Designing a nanobody against a bacterial flavodoxin-like domain

The target is a flavodoxin-like domain-containing protein from Loigolactobacillus bifermentans.

Target sequence: MYGGTCQFLNQGNTLLVARQIAVALQRPLVALQPVRAYETAYKTVLQRTQQELQQQQLPALKPLPQSLGQVTQLYLGFPVWWGHLPRPVVTFLKQQYALQVTLTPFCTHEGSHFGSTISELKQLVPAAELQPGLAIRGTNAWCAQRAIQHWLKK

The binder is a nanobody, numbered sequentially along its chain rather than by an antibody convention.

Starting design: QVQLVESGGGLVQAGGSLRLSCAASGFTFGIIEVWWYRQAPGKEREWVAAIRRSDGSTWYADSVKGRFTISRDNAKNTVYLQMNSLKPEDTAVYYCNVFSRVNEYLYKDYWGQGTQVTVSA

Here is the predicted structure of the unmutated complex.
Amino acid sequence: MYGGTCQFLNQGNTLLVARQIAVALQRPLVALQPVRAYETAYKTVLQRTQQELQQQQLPALKPLPQSLGQVTQLYLGFPVWWGHLPRPVVTFLKQQYALQVTLTPFCTHEGSHFGSTISELKQLVPAAELQPGLAIRGTNAWCAQRAIQHWLKK
Amino acid sequence: QVQLVESGGGLVQAGGSLRLSCAASGFTFGIIEVWWYRQAPGKEREWVAAIRRSDGSTWYADSVKGRFTISRDNAKNTVYLQMNSLKPEDTAVYYCNVFSRVNEYLYKDYWGQGTQVTVSA
């Protein structure tokens, strides 16, 4: 068995799901942190994330652990923003496109499920072996334990 | 200010070879990764090959492995795609995509205008 790492954009509901997954898998949890942190005010975050998408910005990330380059199994968690991958996640994937990993996505959403994110993952990390993902509505993130355990046994 | 110039496309018979170039200039921070994509008429753009500037690591789509070689001349900020044993199915417009840092907070993708490759039977 080879080790893996959970990665996620550090946002409330996605963090709740990511913590439950990391506990169930007994694996480290690594947060993707933009150099310019997102604001705490909801309206400001909405405006910024929409602008990032519309202007195709790729926010820079704080340094990631070097051990990430040696993983073979990666669980990638993100909120679905505007039906797409958050732009900081795209930055991460552009820097890591060469990873020949098993990639298992999970997301939190407000009705879009994965939206366009699976198609985007295929284009951004074509060397990865993409596994079936788990989509959880954000309001259900606090009680997602059964869905997570059922998904993980597959 | 930032410029990407693709070249080396053309008409070639099946079994022949072409070498594409993507010359980059005007980048303030170093280029991180260069990707080659292609798009045939009526089809979606597909990834072909990639190279990382820092260590020269390369990756290829299954459809081109063993036939195509991507390489880089860091001194010239130029990336090459050597295409051997060309097939009519390789006919497409080939694009380079450059991933580069813009400032301490942002990165950006840059796309070339593309170069036509036509492989006759």

The site includes a target strand around L58, a helix bearing T91, K94 and Q95, and loops carrying R36 and Y97. The nanobody's CDR3 loop lies along the strand and helix, while CDR1 and CDR2 gather around target Y97. Every structure and binding outcome here comes from computation, and none from experiment. Each round makes replacements in the running best and is judged against it.

Round 1 combines R52Y, F99L and Y107W. Binder R52, in CDR2, grazes target Y97. In CDR3, F99 packs on target L58, K94 and Q95, while Y107 lies against L58, A60 and T91 and hydrogen-bonds to Q95 and, through its backbone, to L58. Predicted binding with these replacements worsens sharply. The variant has no reliable pose, and the loss cannot be assigned to any one change.

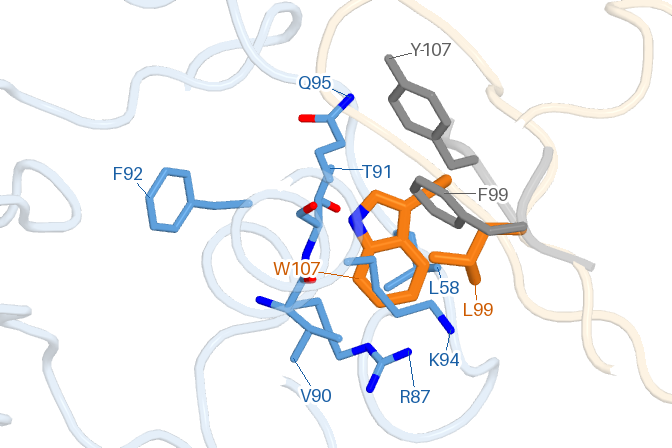
Y107W and F99L near target L58, T91, K94 and Q95, overlaid on the earlier pose, with old side chains gray, new ones orange and target residues blue. Here and below, any dashes link polar atoms that lie close in one sampled model; some don't hold up in repeat predictions, and the text doesn't count them.

For round 2, consider F99L alone, which removes the ring lying against target L58, K94 and Q95. It is predicted to weaken binding greatly, leaving the nanobody's placement uncertain. Leucine is hydrophobic too, but probably lacks the broad face needed to span strand and helix.

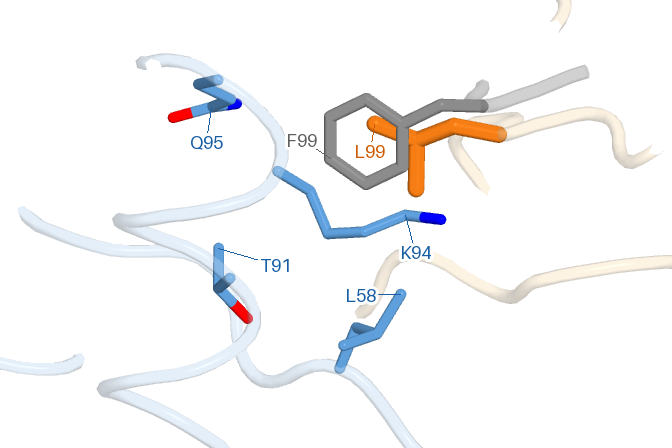
F99L with target L58, T91, K94 and Q95.

Round 3 brings I51A, R52S and Y107E. The first two shorten CDR2 residues that only brush target Y97, and the third puts an acid in place of the ring on L58, A60 and T91. The modelled complex forms far less readily, with no dependable pose. Lost ring packing is a plausible cause, though the CDR2 changes may contribute.

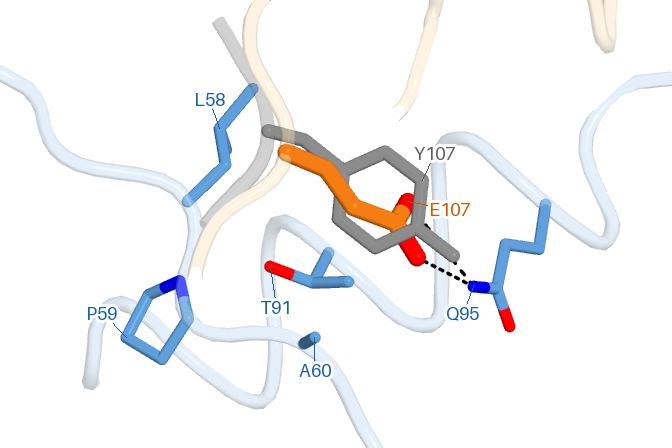
Y107E with target L58, P59, A60, T91 and Q95.

In round 4, the binder is modified through Y105F, at a CDR3 residue that packs on target V35 and R36 and shares a backbone hydrogen bond with A60. Its predicted affinity falls steeply, and no clear binding mode remains. Only a hydroxyl is removed, so the contacts offer little explanation. A wholly nonpolar side chain may sit poorly beside the charged R36.

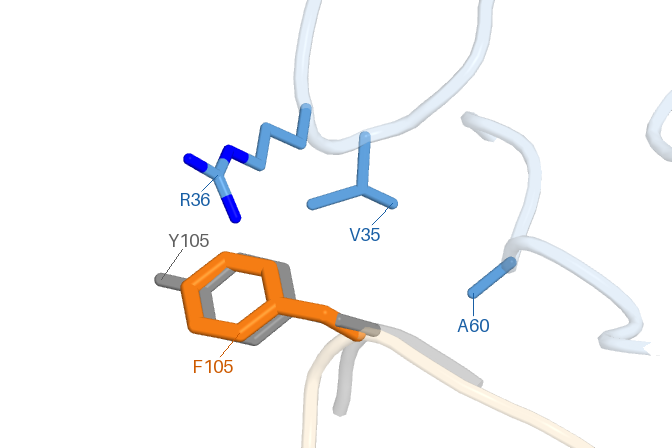
Y105F with target V35, R36 and A60.

Round 5 joins R52Y, F99I and K108R. Binder R52 and K108 make glancing contact with target Y97 and L58, respectively, while F99 rests on L58, K94 and Q95. There is reason to expect much weaker binding, and the pose is unresolved. Isoleucine may fall short as leucine does, but its effect is not isolated.

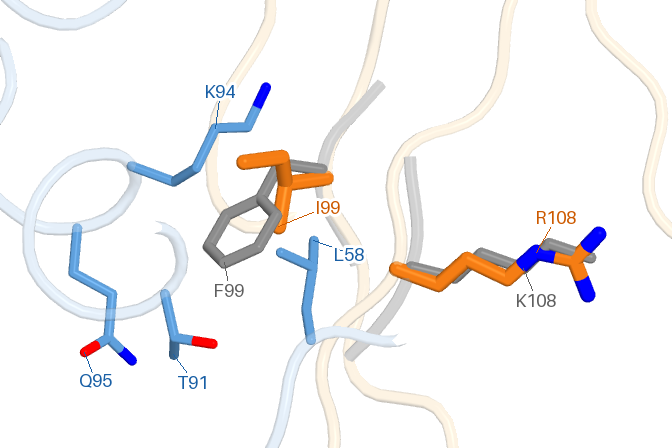
F99I and K108R near target L58, K94 and Q95, overlaid on the earlier pose.

Round 6 enlarges the CDR3 leucine that packs on target Q57. Under this replacement, L106W, the interface is predicted to become much weaker, and the nanobody finds no settled position. The bulky indole may disturb the loop where it runs along the target strand.

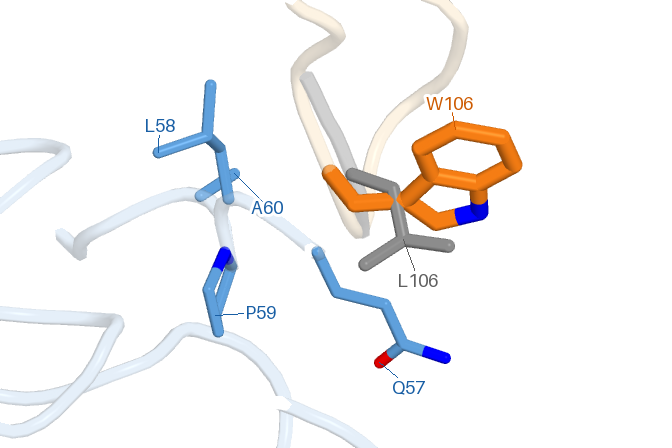
L106W with target Q57, L58, P59 and A60.

Round 7 tests Y107H, at the tyrosine that touches target L58, A60 and T91 and hydrogen-bonds to Q95. Computed binding worsens greatly, with no trustworthy pose. The smaller, more polar histidine probably cannot both cover that patch and reach Q95. Tyrosine's particular shape would also account for the earlier tryptophan and glutamate results.

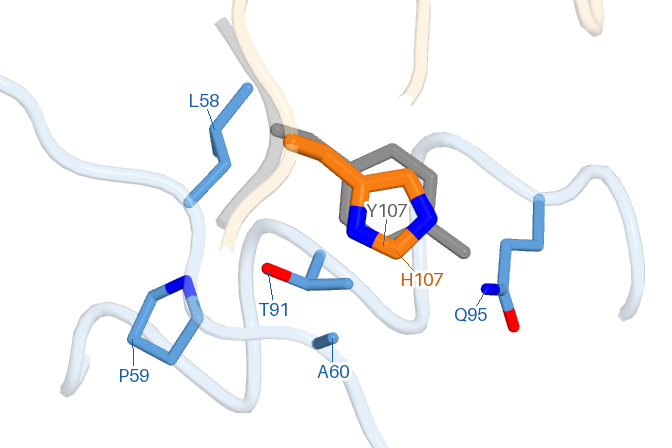
Y107H with target L58, A60, T91 and Q95.

For round 8, consider E33K, N97A and Y107H together. Binder E33, in CDR1, packs on target Y97, binder N97 in CDR3 hydrogen-bonds to target K94, and Y107 bridges strand and helix. Predicted binding is far weaker, and the placement is again doubtful. Since Y107H alone produces such a loss, little can be learned about the other two.

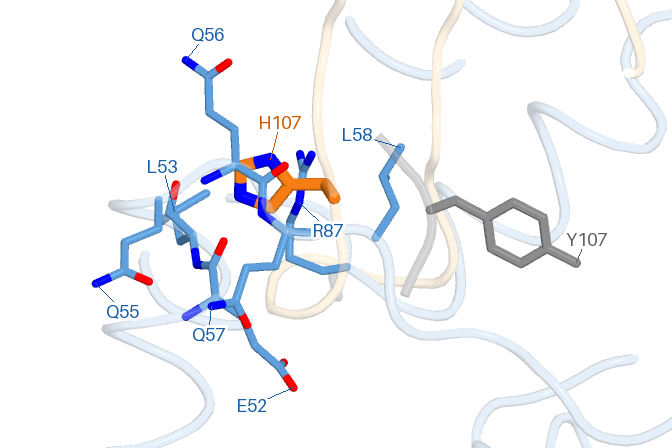
Y107H near target Q56, Q57, L58 and R87, overlaid on the earlier pose.

Round 9 makes R52W, where the binder's arginine just reaches target Y97. The modelled complex forms much less readily and has no convincing arrangement. So light a contact does not explain so large a loss, though a rigid ring may crowd a space that flexible arginine tolerates.

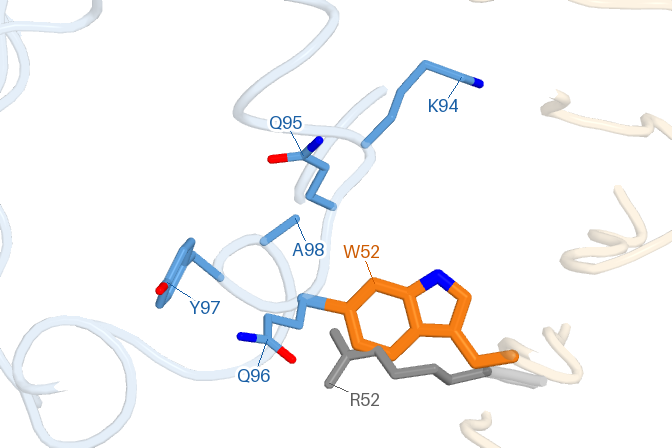
R52W with target K94, Q95, Q96, Y97 and A98.

In round 10, the binder is modified through K108L, at the CDR3 lysine that skims target L58. Its predicted affinity rises, and the variant becomes the running best. L108 lightly touches target Q55, Q56 and L58, and neighboring binder D109 gains a backbone hydrogen bond with Q56. Replacing a charged, mobile side chain may let the loop settle closer to the target.

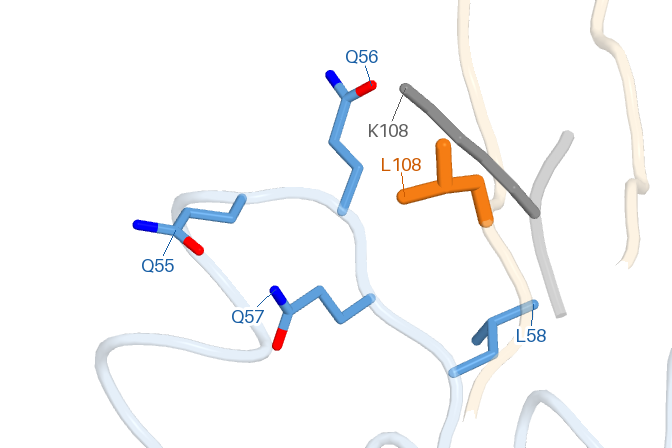
K108L with target Q55, Q56, Q57 and L58.

Round 11 makes T58A in CDR2, where the binder's threonine has no persistent target contact. There is reason to expect stronger binding, and T58A is carried forward with K108L. The alanine makes no lasting contact either, so the contacts do not explain the gain.

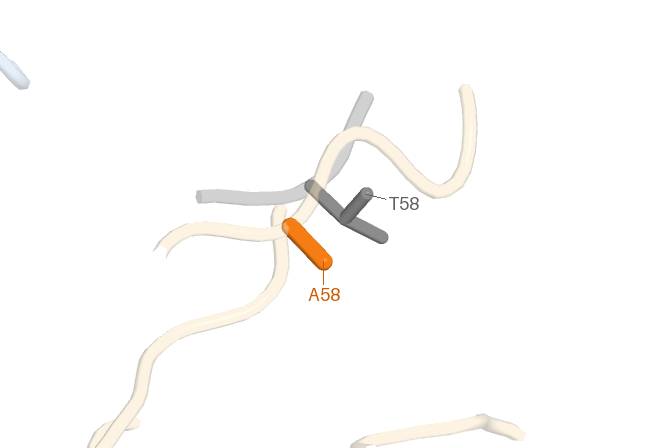
T58A, with no target residue close enough to be drawn.

Round 12 adds a hydroxyl to the binder ring that packs on target L58, K94 and Q95. Under this replacement, F99Y, the computed interface becomes much weaker, and the running best stands. Y99 still packs on L58 and K94 but loses Q95. In this setting, the hydroxyl may nudge the ring out of its seat.

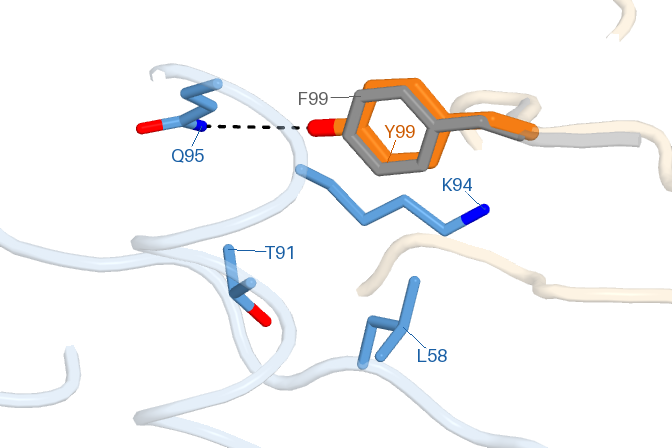
F99Y with target L58, T91, K94 and Q95.

Round 13 tries F99Q at the same ring, between target L58, K94 and Q95. Predicted binding worsens sharply, and the pose becomes uncertain. A flexible polar amide is probably a poor cover for L58 and the hydrocarbon stem of K94.

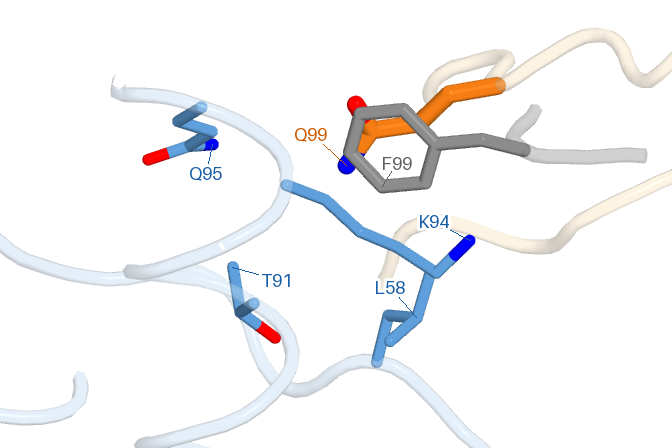
F99Q with target L58, T91, K94 and Q95.

For round 14, consider E33M, F99Y and Y105E. Binder E33 rests on target Y97 and F99 on L58, K94 and Q95, while Y105 now packs on V35 and keeps its backbone bond to A60. The combination is predicted to improve binding, and all three enter the running best.

M33 packs on target Y97, and Y99 on L58 and K94. E105 trades V35 for R36 and retains the A60 bond. Binder D109 also gains packing on target Q56, and framework W111 a hydrogen bond to it. Methionine may suit the aromatic face of Y97, and glutamate the positive charge of R36, although no salt bridge is seen. F99Y is strongly unfavorable alone, so its companions apparently offset or alter its effect, but neither can be credited individually.

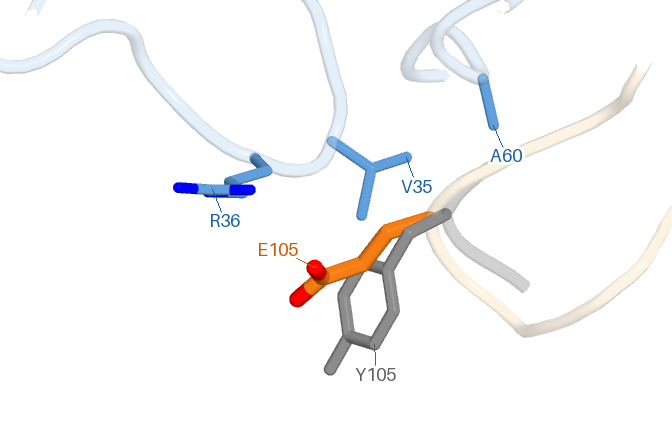
Y105E with target V35, R36 and A60.

Round 15 combines N97Y, Y99R and D109R in CDR3. Binder N97 hydrogen-bonds to target K94, and Y99 packs on L58 and K94. D109 lies against Q56 and L58, bonds to the Q56 backbone, and forms salt bridges with R87 and K94. The modelled complex forms far less readily, with no credible pose, and the replacements are dropped. Two new arginines facing a positive patch probably bring repulsion, while K94 loses its polar partners.

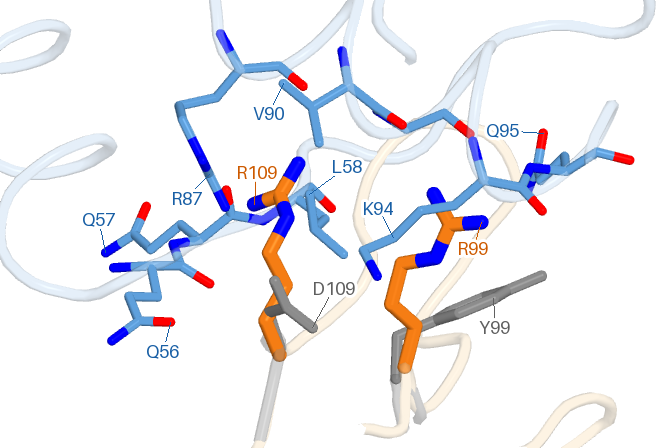
D109R and Y99R near target Q56, L58, R87 and K94, overlaid on the earlier pose.

The best design overall comes from round 14 and carries E33M, T58A, F99Y, Y105E and K108L. Its modelled interface is confident, and its predicted binding is far better than that of the starting design.

Final design: QVQLVESGGGLVQAGGSLRLSCAASGFTFGIIMVWWYRQAPGKEREWVAAIRRSDGSAWYADSVKGRFTISRDNAKNTVYLQMNSLKPEDTAVYYCNVYSRVNEELYLDYWGQGTQVTVSA

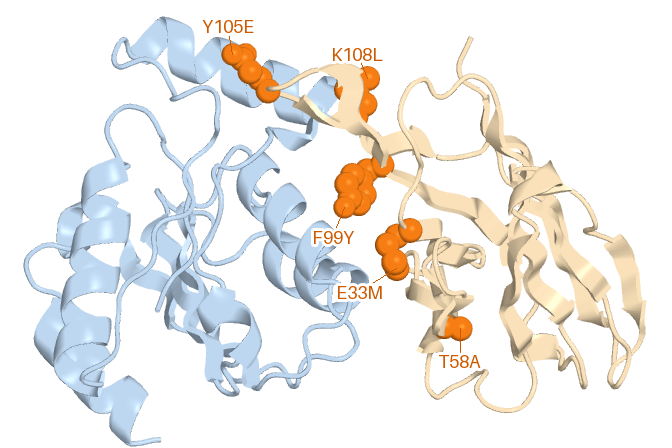
The final complex, with the target pale blue, the binder pale orange and side chains that differ from the start as orange spheres.

For this target, the predictions favor a CDR3 that forms backbone hydrogen bonds with target Q56, L58 and A60. Along that loop, they favor tyrosine at binder 107 to reach T91 and Q95, leucines at 106 and 108 beside Q57, and a polar end at 105 near R36. Binder 99 does best with an aromatic ring over L58 and K94, either phenylalanine or, in company with M33 and E105, tyrosine. The best design also keeps N97 to hydrogen-bond with target K94 and acidic D109 to pair with R87 and K94.

Beyond CDR3, the favored design surrounds target Y97 with binder M33, W35 and W59 and a hydrogen bond from R52, and has alanine at binder 58. Its framework residues Y37, E44, R45 and W47 extend the interface to target S119, Q123 and P126. The predictions argue against nonaromatic residues at binder 99, tryptophan at 52 or 106, phenylalanine at 105, histidine at 107 and, less certainly, added positive charge facing target R87 and K94.